Target, the archaeal transcription elongation factor Spt5: MADEAAQQAIPKSAIFAVKTTANQERSVANLIAMVTRKENLDIRSVLVPEELKGYVLVESPMAEIVEDCIKNIPHAKAVVRGASSITEVQHFLAPKPTVTGISEGDIVELTAGPFKGEKARVKRIDEAKEEITVELSEAMVPIPVTVRGDIVRVLSKEETGAKK

Starting design, an 84-residue minibinder: MSRILKLLIKILRKLGYDFNPDDPKDEEEIKRVVEALKKTYKGRGSGYIIFENNGNIYKIDIRYDKKTKESKVKLEKEEIEENQ

Co-folded model of the target and the binder:
């Protein structure tokens, strides 16, 4: 049979986040698939979760493979360090609730994605899109991230008293 | 089989669908996965998933339509060697 040396070297895959230009996520995903096929790269799937704006998730054994793939892809900016486990991706695939219960000014924890475990403050809520924009609290510079509301957990409510 | 596809099947099995979690999926079974996803995401969930299976590229586009309050699921298959 064909040599399966890639299986021997790297038997499992991980999920890597690729930062993209906003609203180019699907385009980048399609280009990743095209380059993967043309160059026979070990990239096994690509996921564009609507909950993460400006990111694409790529399944591969190694970050280096993903970095090679995106070198010449427009709107693909960088592979983010800190690969997500495959079990964290399950959160993006399961059915999701709405943004109910989240208010501007709340402190939340991101429960999935490349920023899992990070604390952030809610800056904007778009109920029509079921999205929130948060700023990561532990960064030296505020880093805005737009996510679906179902990948956050409220840690602290602003003093409006709605939680009771 | 991609681990993402295996994960989708695992989720569907927890919801009561009868898929074999370990076997490779032919095109007809992938279509049944898509129909199950349509029912699963009828009121929520969206995303875009690309995976390779048996030499073909499959693309599943799950969009929630807020006007109809239903999820639309589209399956595209790209044939090998058909690009210019």
């Amino acid at each position: 049979m064909a040599d399966e040396a890639a299986q021997q070297a790297i038997p499992k895959s991980a999920i890597f986040a690729v930062k993209t230009t906003a609203n180019q996520e699907r385009s980048v995903a399609n280009l990743i698939a095209m380059v993967t096929r043309k160059e026979n790269l070990d990239i096994r799937s690509v996921l564009v979760p609507e909950e993460l704006k400006g990111y694409v998730l790529v399944e591969s054994p190694m970050a280096e493979i993903v970095e090679d793939c995106i070198k010449n892809i427009p709107h693909a900016k960088a592979v983010v360090r800190g690969a997500s486990s495959i079990t964290e991706v399950q959160h993006f695939l399961a059915p999701k609730p709405t943004v109910t219960g989240i208010s501007e000014g709340d402190i939340v924890e991101l429960t999935a994605g490349p920023f899992k475990g990070e604390k952030a403050r809610v800056k904007r809520i778009d109920e029509a899109k079921e999205e929130i924009t948060v700023e990561l609290s532990e960064a030296m510079v505020p880093i805005p991230v737009t996510v679906r509301g179902d990948i956050v957990r409220v840690l602290s409510k602003e003093e409006t008293g709605a939680k009771k | 089989m991609s681990r993402i596809l295996k994960l989708l099947i695992k989720i569907l099995r927890k919801l009561g669908y009868d898929f074999n979690p370990d076997d490779p999926k032919d095109e007809e079974e992938i279509k049944r996965v898509v129909e199950a996803l349509k029912k699963t995401y009828k009121g929520r969930g969206s995303g875009y998933i690309i995976f390779e299976n048996n030499g073909n590229i499959y693309k599943i586009d799950i969009r929630y339509d807020k006007k109809t309050k239903e999820s639309k699921v589209k399956l595209e298959k790209e044939e090998i060697e058909e690009n210019q």

The site comprised a target strand (R44–P49), two helical stretches (R26–R37 and I86–L93) and the loop from A94 to T98. The binder paired its first strand with the target's and laid its first helix against target I86–L93. All structures and outcomes here were computed, and none was confirmed by experiment. Below, residues belong to the binder unless marked as the target's.

Round 1 introduced G47M+K77I, which scored above the starting design and became the running best. In the first strand, G47 had only grazed the target, whereas methionine packed against target L47 and L93 and made a backbone hydrogen bond to target R26. Position 77 had no steady contact in either form, so the added hydrophobic packing was the likelier cause, although it was not tested alone.

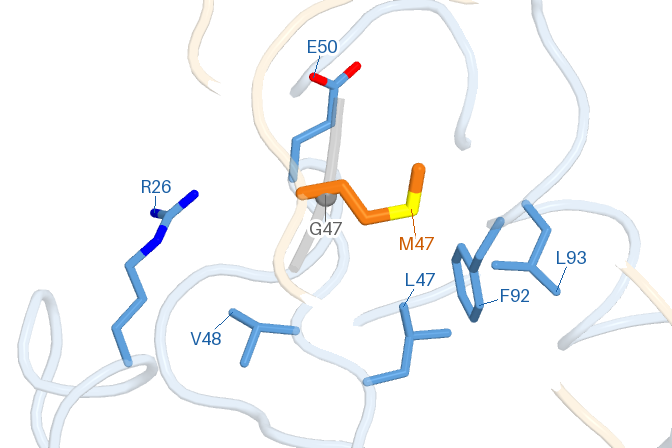
G47M beside target R26, L47 and L93, with the old side chain gray, the new one orange and target residues blue. Each close-up shows one of several predicted models, with close polar atoms joined by dashes; the text follows the consensus of the predictions, so the two can differ.

In round 2, R3L+K25Q+G45P came out ahead in the prediction and was carried forward. In the first helix, L3 gave up arginine's hydrogen bond to the backbone of target S13, kept the contacts with target E59 and added packing on target I86. P45 reached target E51 and may have stiffened its loop, while position 25 stayed clear of the interface. The gain could not be assigned to any one substitution.

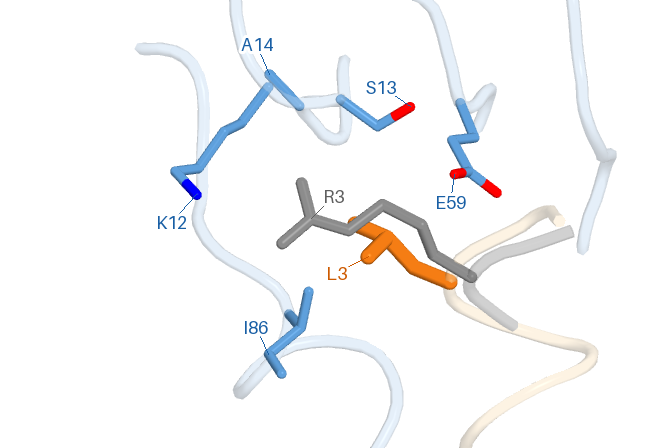
R3L with target S13, E59 and I86.

Round 3 tested L3I+Y48L+F51M, which scored level with the running best and was not kept. I3 and M51 reproduced the contacts of their predecessors. L48 lost tyrosine's contacts with target A29 and N30 but retained the backbone pairing with target V48, suggesting that the aromatic ring was dispensable.

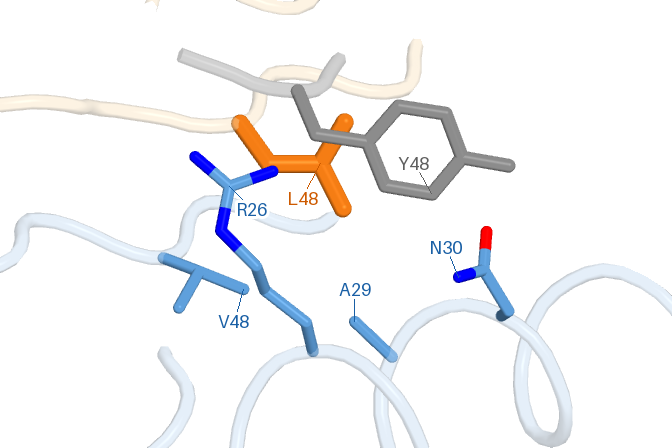
Y48L with target R26, A29, N30 and V48.

R44V+I49D, in round 4, fell far behind in the prediction. The loop residue R44 had hydrogen-bonded to the backbone of target A94 and packed on target P95, but valine merely brushed target L93. D49 still lay against target L47, placing a charge beside a hydrophobic side chain. Either change could have been costly.

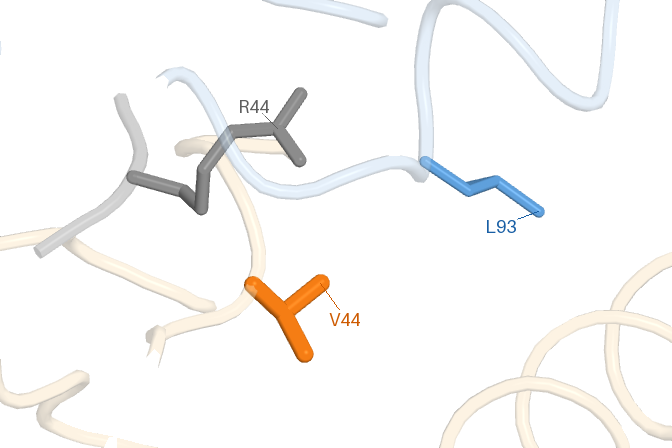
R44V near target L93, with the old binder laid onto the new pose.

Round 5 tried P45H alone, with no clear change in score, and proline was retained. Histidine traded the contact with target E51 for packing on target P95 and K96. It also hydrogen-bonded to the backbone of target A94 while R44 lost that bond, so the exchanges may have cancelled out.

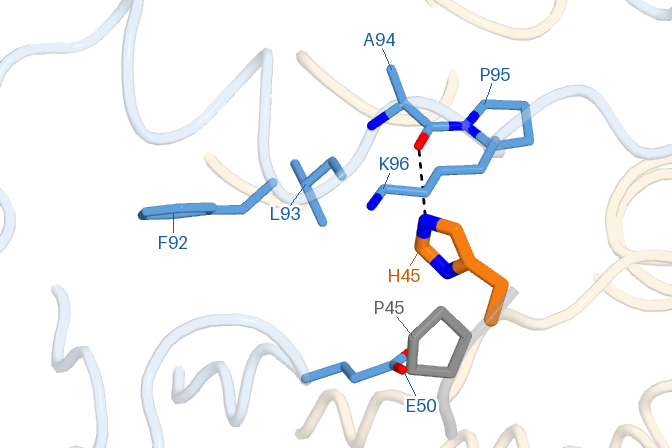
P45H near target A94, P95 and K96, with the old binder laid onto the new pose.

In round 6, M47V+Y48Q scored about the same as the running best and was set aside. Valine kept the packing on target L47 and exchanged target L93 for target P49. Glutamine preserved both the hydrogen bond to target N30 and the strand pairing, again indicating that position 48 did not need a ring.

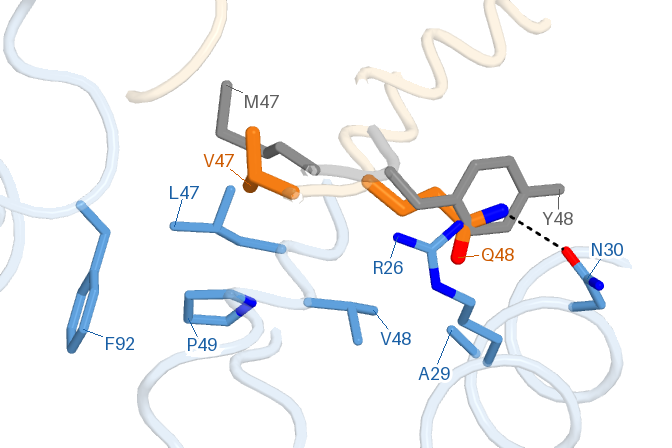
M47V+Y48Q with target R26, N30, L47, V48 and P49.

The substitution in round 7 was R44G, which scored above the running best and replaced it. Arginine's contacts with target A94 and P95 gave way to a backbone-to-backbone hydrogen bond with target K96, and I11 and T40 gained packing on target P95. Glycine permits backbone angles that other residues disfavor, which plausibly let the binder's loop settle against the target's.

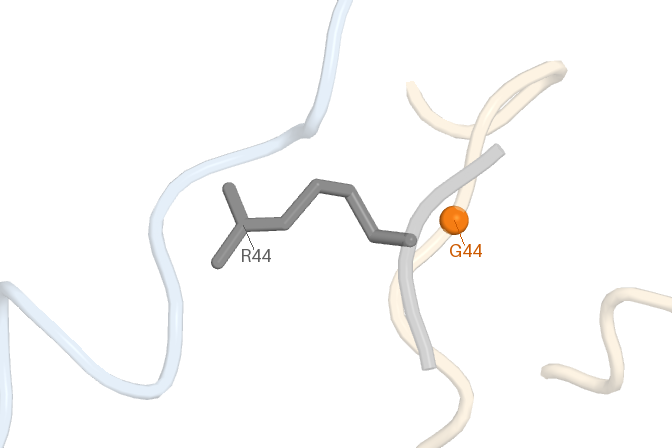
R44G, with the old binder laid onto the new pose and no target residue close enough to be drawn.

Round 8 combined S46P+D61W+K69E and scored far below the running best. S46 had made several hydrogen bonds to target E50, and proline, which lacks both a hydroxyl and an amide hydrogen, kept only one. In the second strand, W61 lost aspartate's salt bridge with target R26. The bond from G44 to target K96 also disappeared, while position 69 remained out of contact. The polar losses probably mattered, but their shares were unresolved.

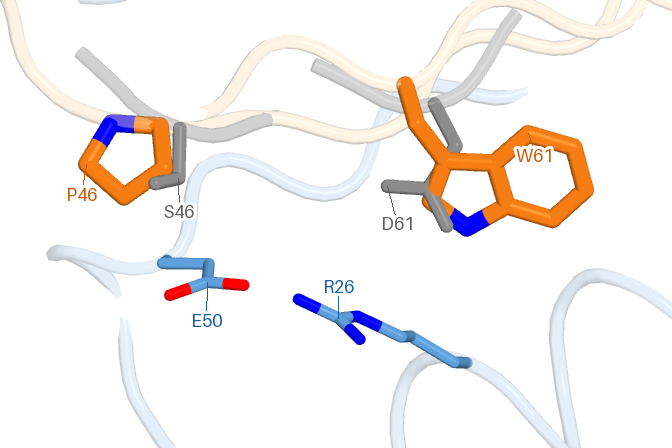
S46P+D61W with target E50 and R26.

L3M+L7F+S46K, in round 9, is expected to hurt binding substantially. M3 made much the same contacts as leucine, but F7 lost target I86 and V89, perhaps because the ring fitted poorly between the helices. K46 kept only one hydrogen bond to target E50, as proline had, and formed no salt bridge. This again implicated position 46 without isolating it.

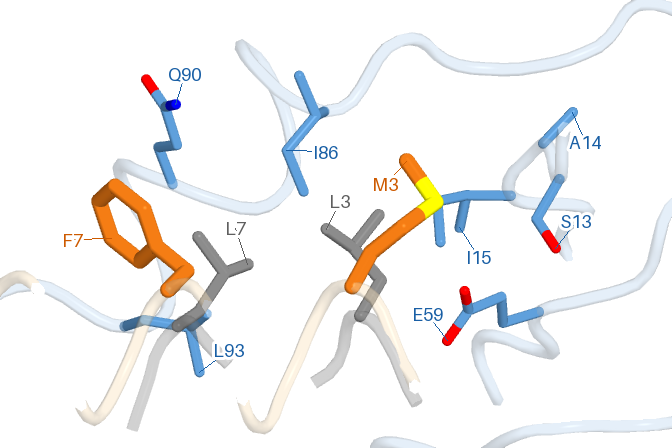
L3M+L7F with target E59, I86, Q90 and L93.

Round 10 introduced Y41H+G43T, which came out even in the prediction and was not adopted. In the second helix, histidine preserved tyrosine's hydrogen bond to the backbone of target L93 and its packing on target P95, consistent with either polar ring serving there. T43 added packing on target T98, while I11 and T40 lost touch with target P95.

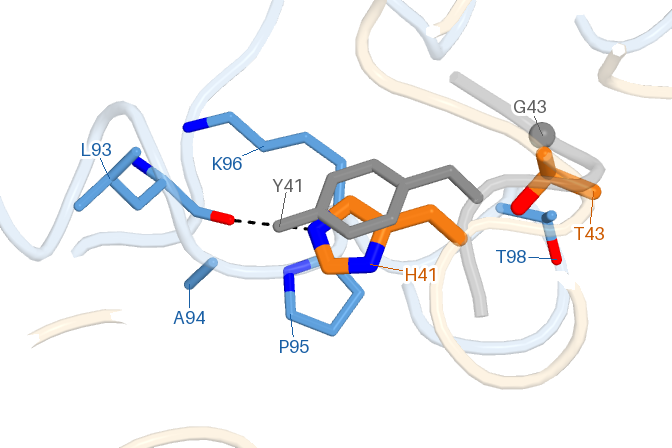
Y41H+G43T with target L93, A94, P95 and T98.

In round 11, L3I+I50Q+E52K scored neither clearly above nor below the running best, which stood. I3 matched leucine's contacts. Q50 lost packing on target A29 and N30 but held the backbone pairing with target V46. K52 added hydrogen bonds to the backbones of target L41 and R44, possibly offsetting that loss.

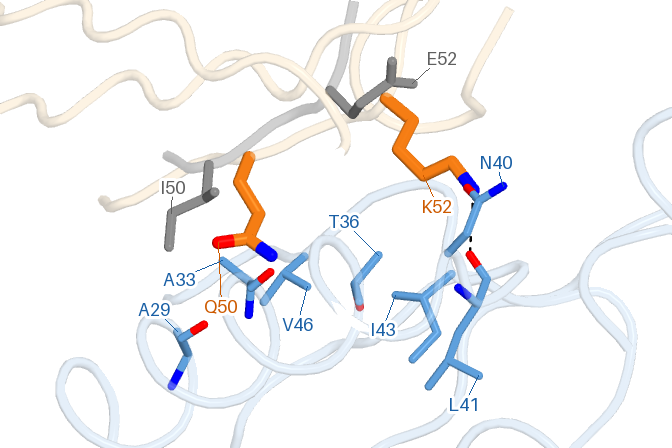
I50Q+E52K with target A29, A33, L41 and V46.

Round 12 tested M47I, which came out behind in the prediction. Isoleucine kept target L47 and exchanged target L93 for target P49 and F92, while S46 lost a backbone hydrogen bond to target E50. Valine, also branched, had lost target L93 without penalty when paired with Y48Q, so neither branching nor that lost contact fully explained the drop.

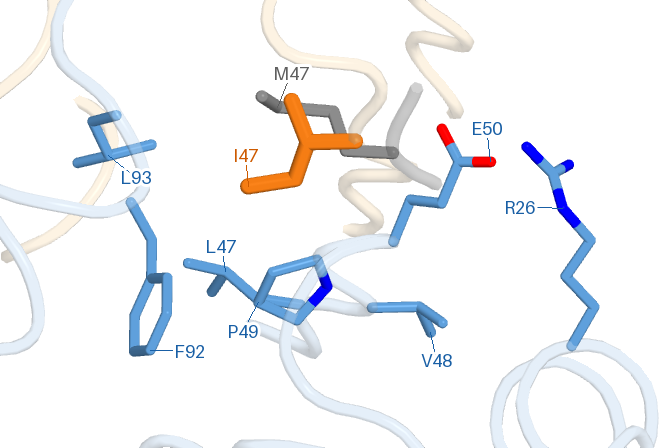
M47I with target L47, P49, F92 and L93.

L7I+L8V+I80T left the score essentially unchanged in round 13 and was not kept. I7 lost target I86 but, unlike phenylalanine, stayed on target V89 as well as Q90 and L93. V8 packed on target L93, and T80 largely withdrew from target R37. The helix face appeared to tolerate modest aliphatic exchanges.

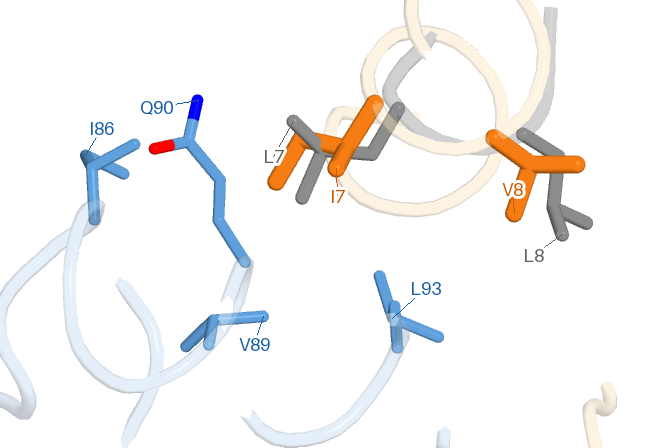
L7I+L8V with target I86, V89, Q90 and L93.

In round 14, R63N scored on a par with the running best, so arginine stayed. R63, in the second strand, had placed a positive charge near target R26, which asparagine scarcely reached. Removing it brought no evident benefit, suggesting that any repulsion was weak.

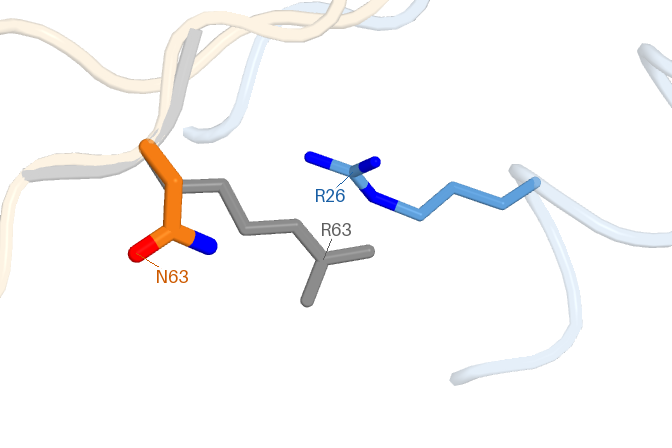
R63N near target R26, with the old binder laid onto the new pose.

Round 15 examined E52Q+I57L+D61E, which is expected neither to help nor to hurt and was left out. Position 52 remained marginal, and L57 loosened the contact with target R37. E61 preserved the salt bridge with target R26, consistent with the charge mattering more than side-chain length.

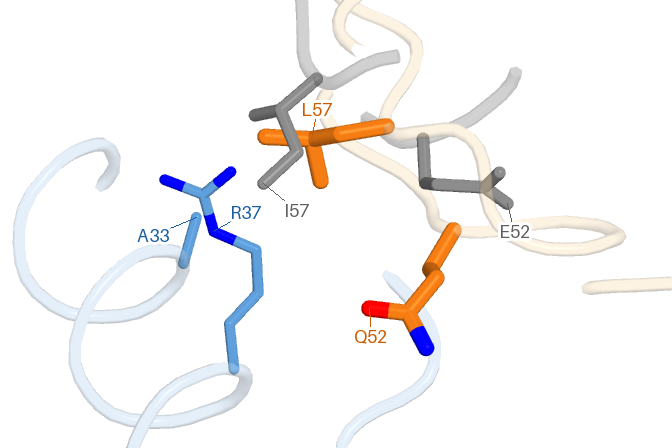
E52Q+I57L with target A33 and R37.

In round 16, L15N+G44L scored below the running best. N15 lost the faint contacts that leucine had made from the first helix. L44 lost glycine's bond to target K96, which shifted to G43, and Y41 lost its hydrogen bond to target L93. The result fitted a preference for glycine at position 44, although L15N may have contributed.

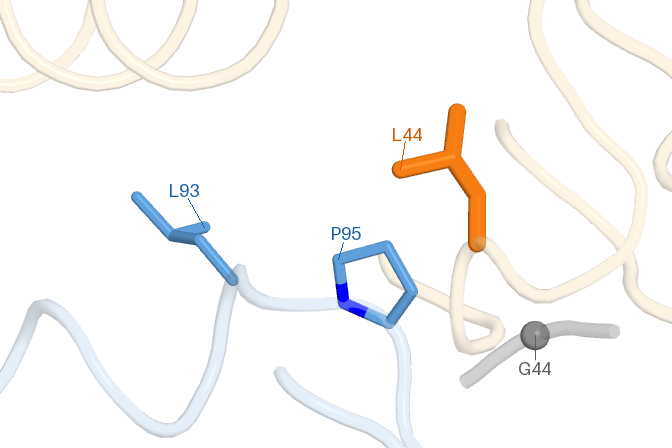
G44L with target L93 and P95.

The best design overall came from round 7 and carried R3L+K25Q+R44G+G45P+G47M+K77I. It scored far above the start, with a confidently predicted interface.

Final design: MSLILKLLIKILRKLGYDFNPDDPQDEEEIKRVVEALKKTYKGGPSMYIIFENNGNIYKIDIRYDKKTKESKVKLEIEEIEENQ

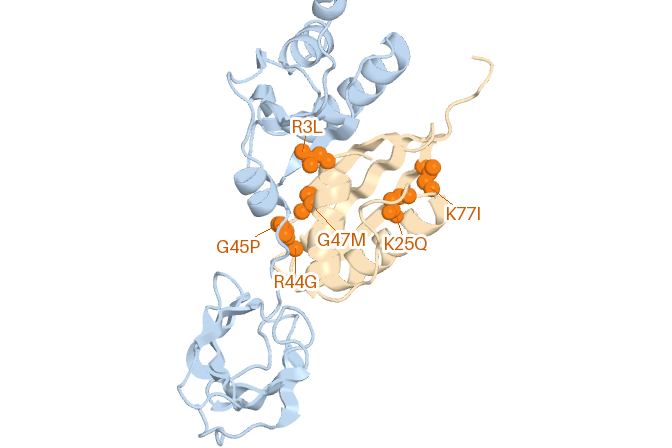
The final complex, with the target pale blue, the binder pale orange and the side chains that differ from the start as orange spheres.

For this target, the predictions favor backbone pairing from binder positions 48 and 50 to target V48 and V46, with some freedom in the side chains. Beside it they favor hydrophobic packing: methionine at 47 against target L47 and L93, and aliphatic residues at 3, 4, 7 and 11, which together cover target L47, I86, V89 and L93. Glycine at 44, bonding to target K96, was the only gain traced to a single substitution. The predictions also support serine at 46 for target E50, an acid at 61 for target R26 and a polar ring at 41 for the backbone of target L93. They disfavor isoleucine at 47 and, on evidence from combined substitutions only, valine or leucine at 44, proline or lysine at 46, aspartate at 49, phenylalanine at 7 and tryptophan at 61.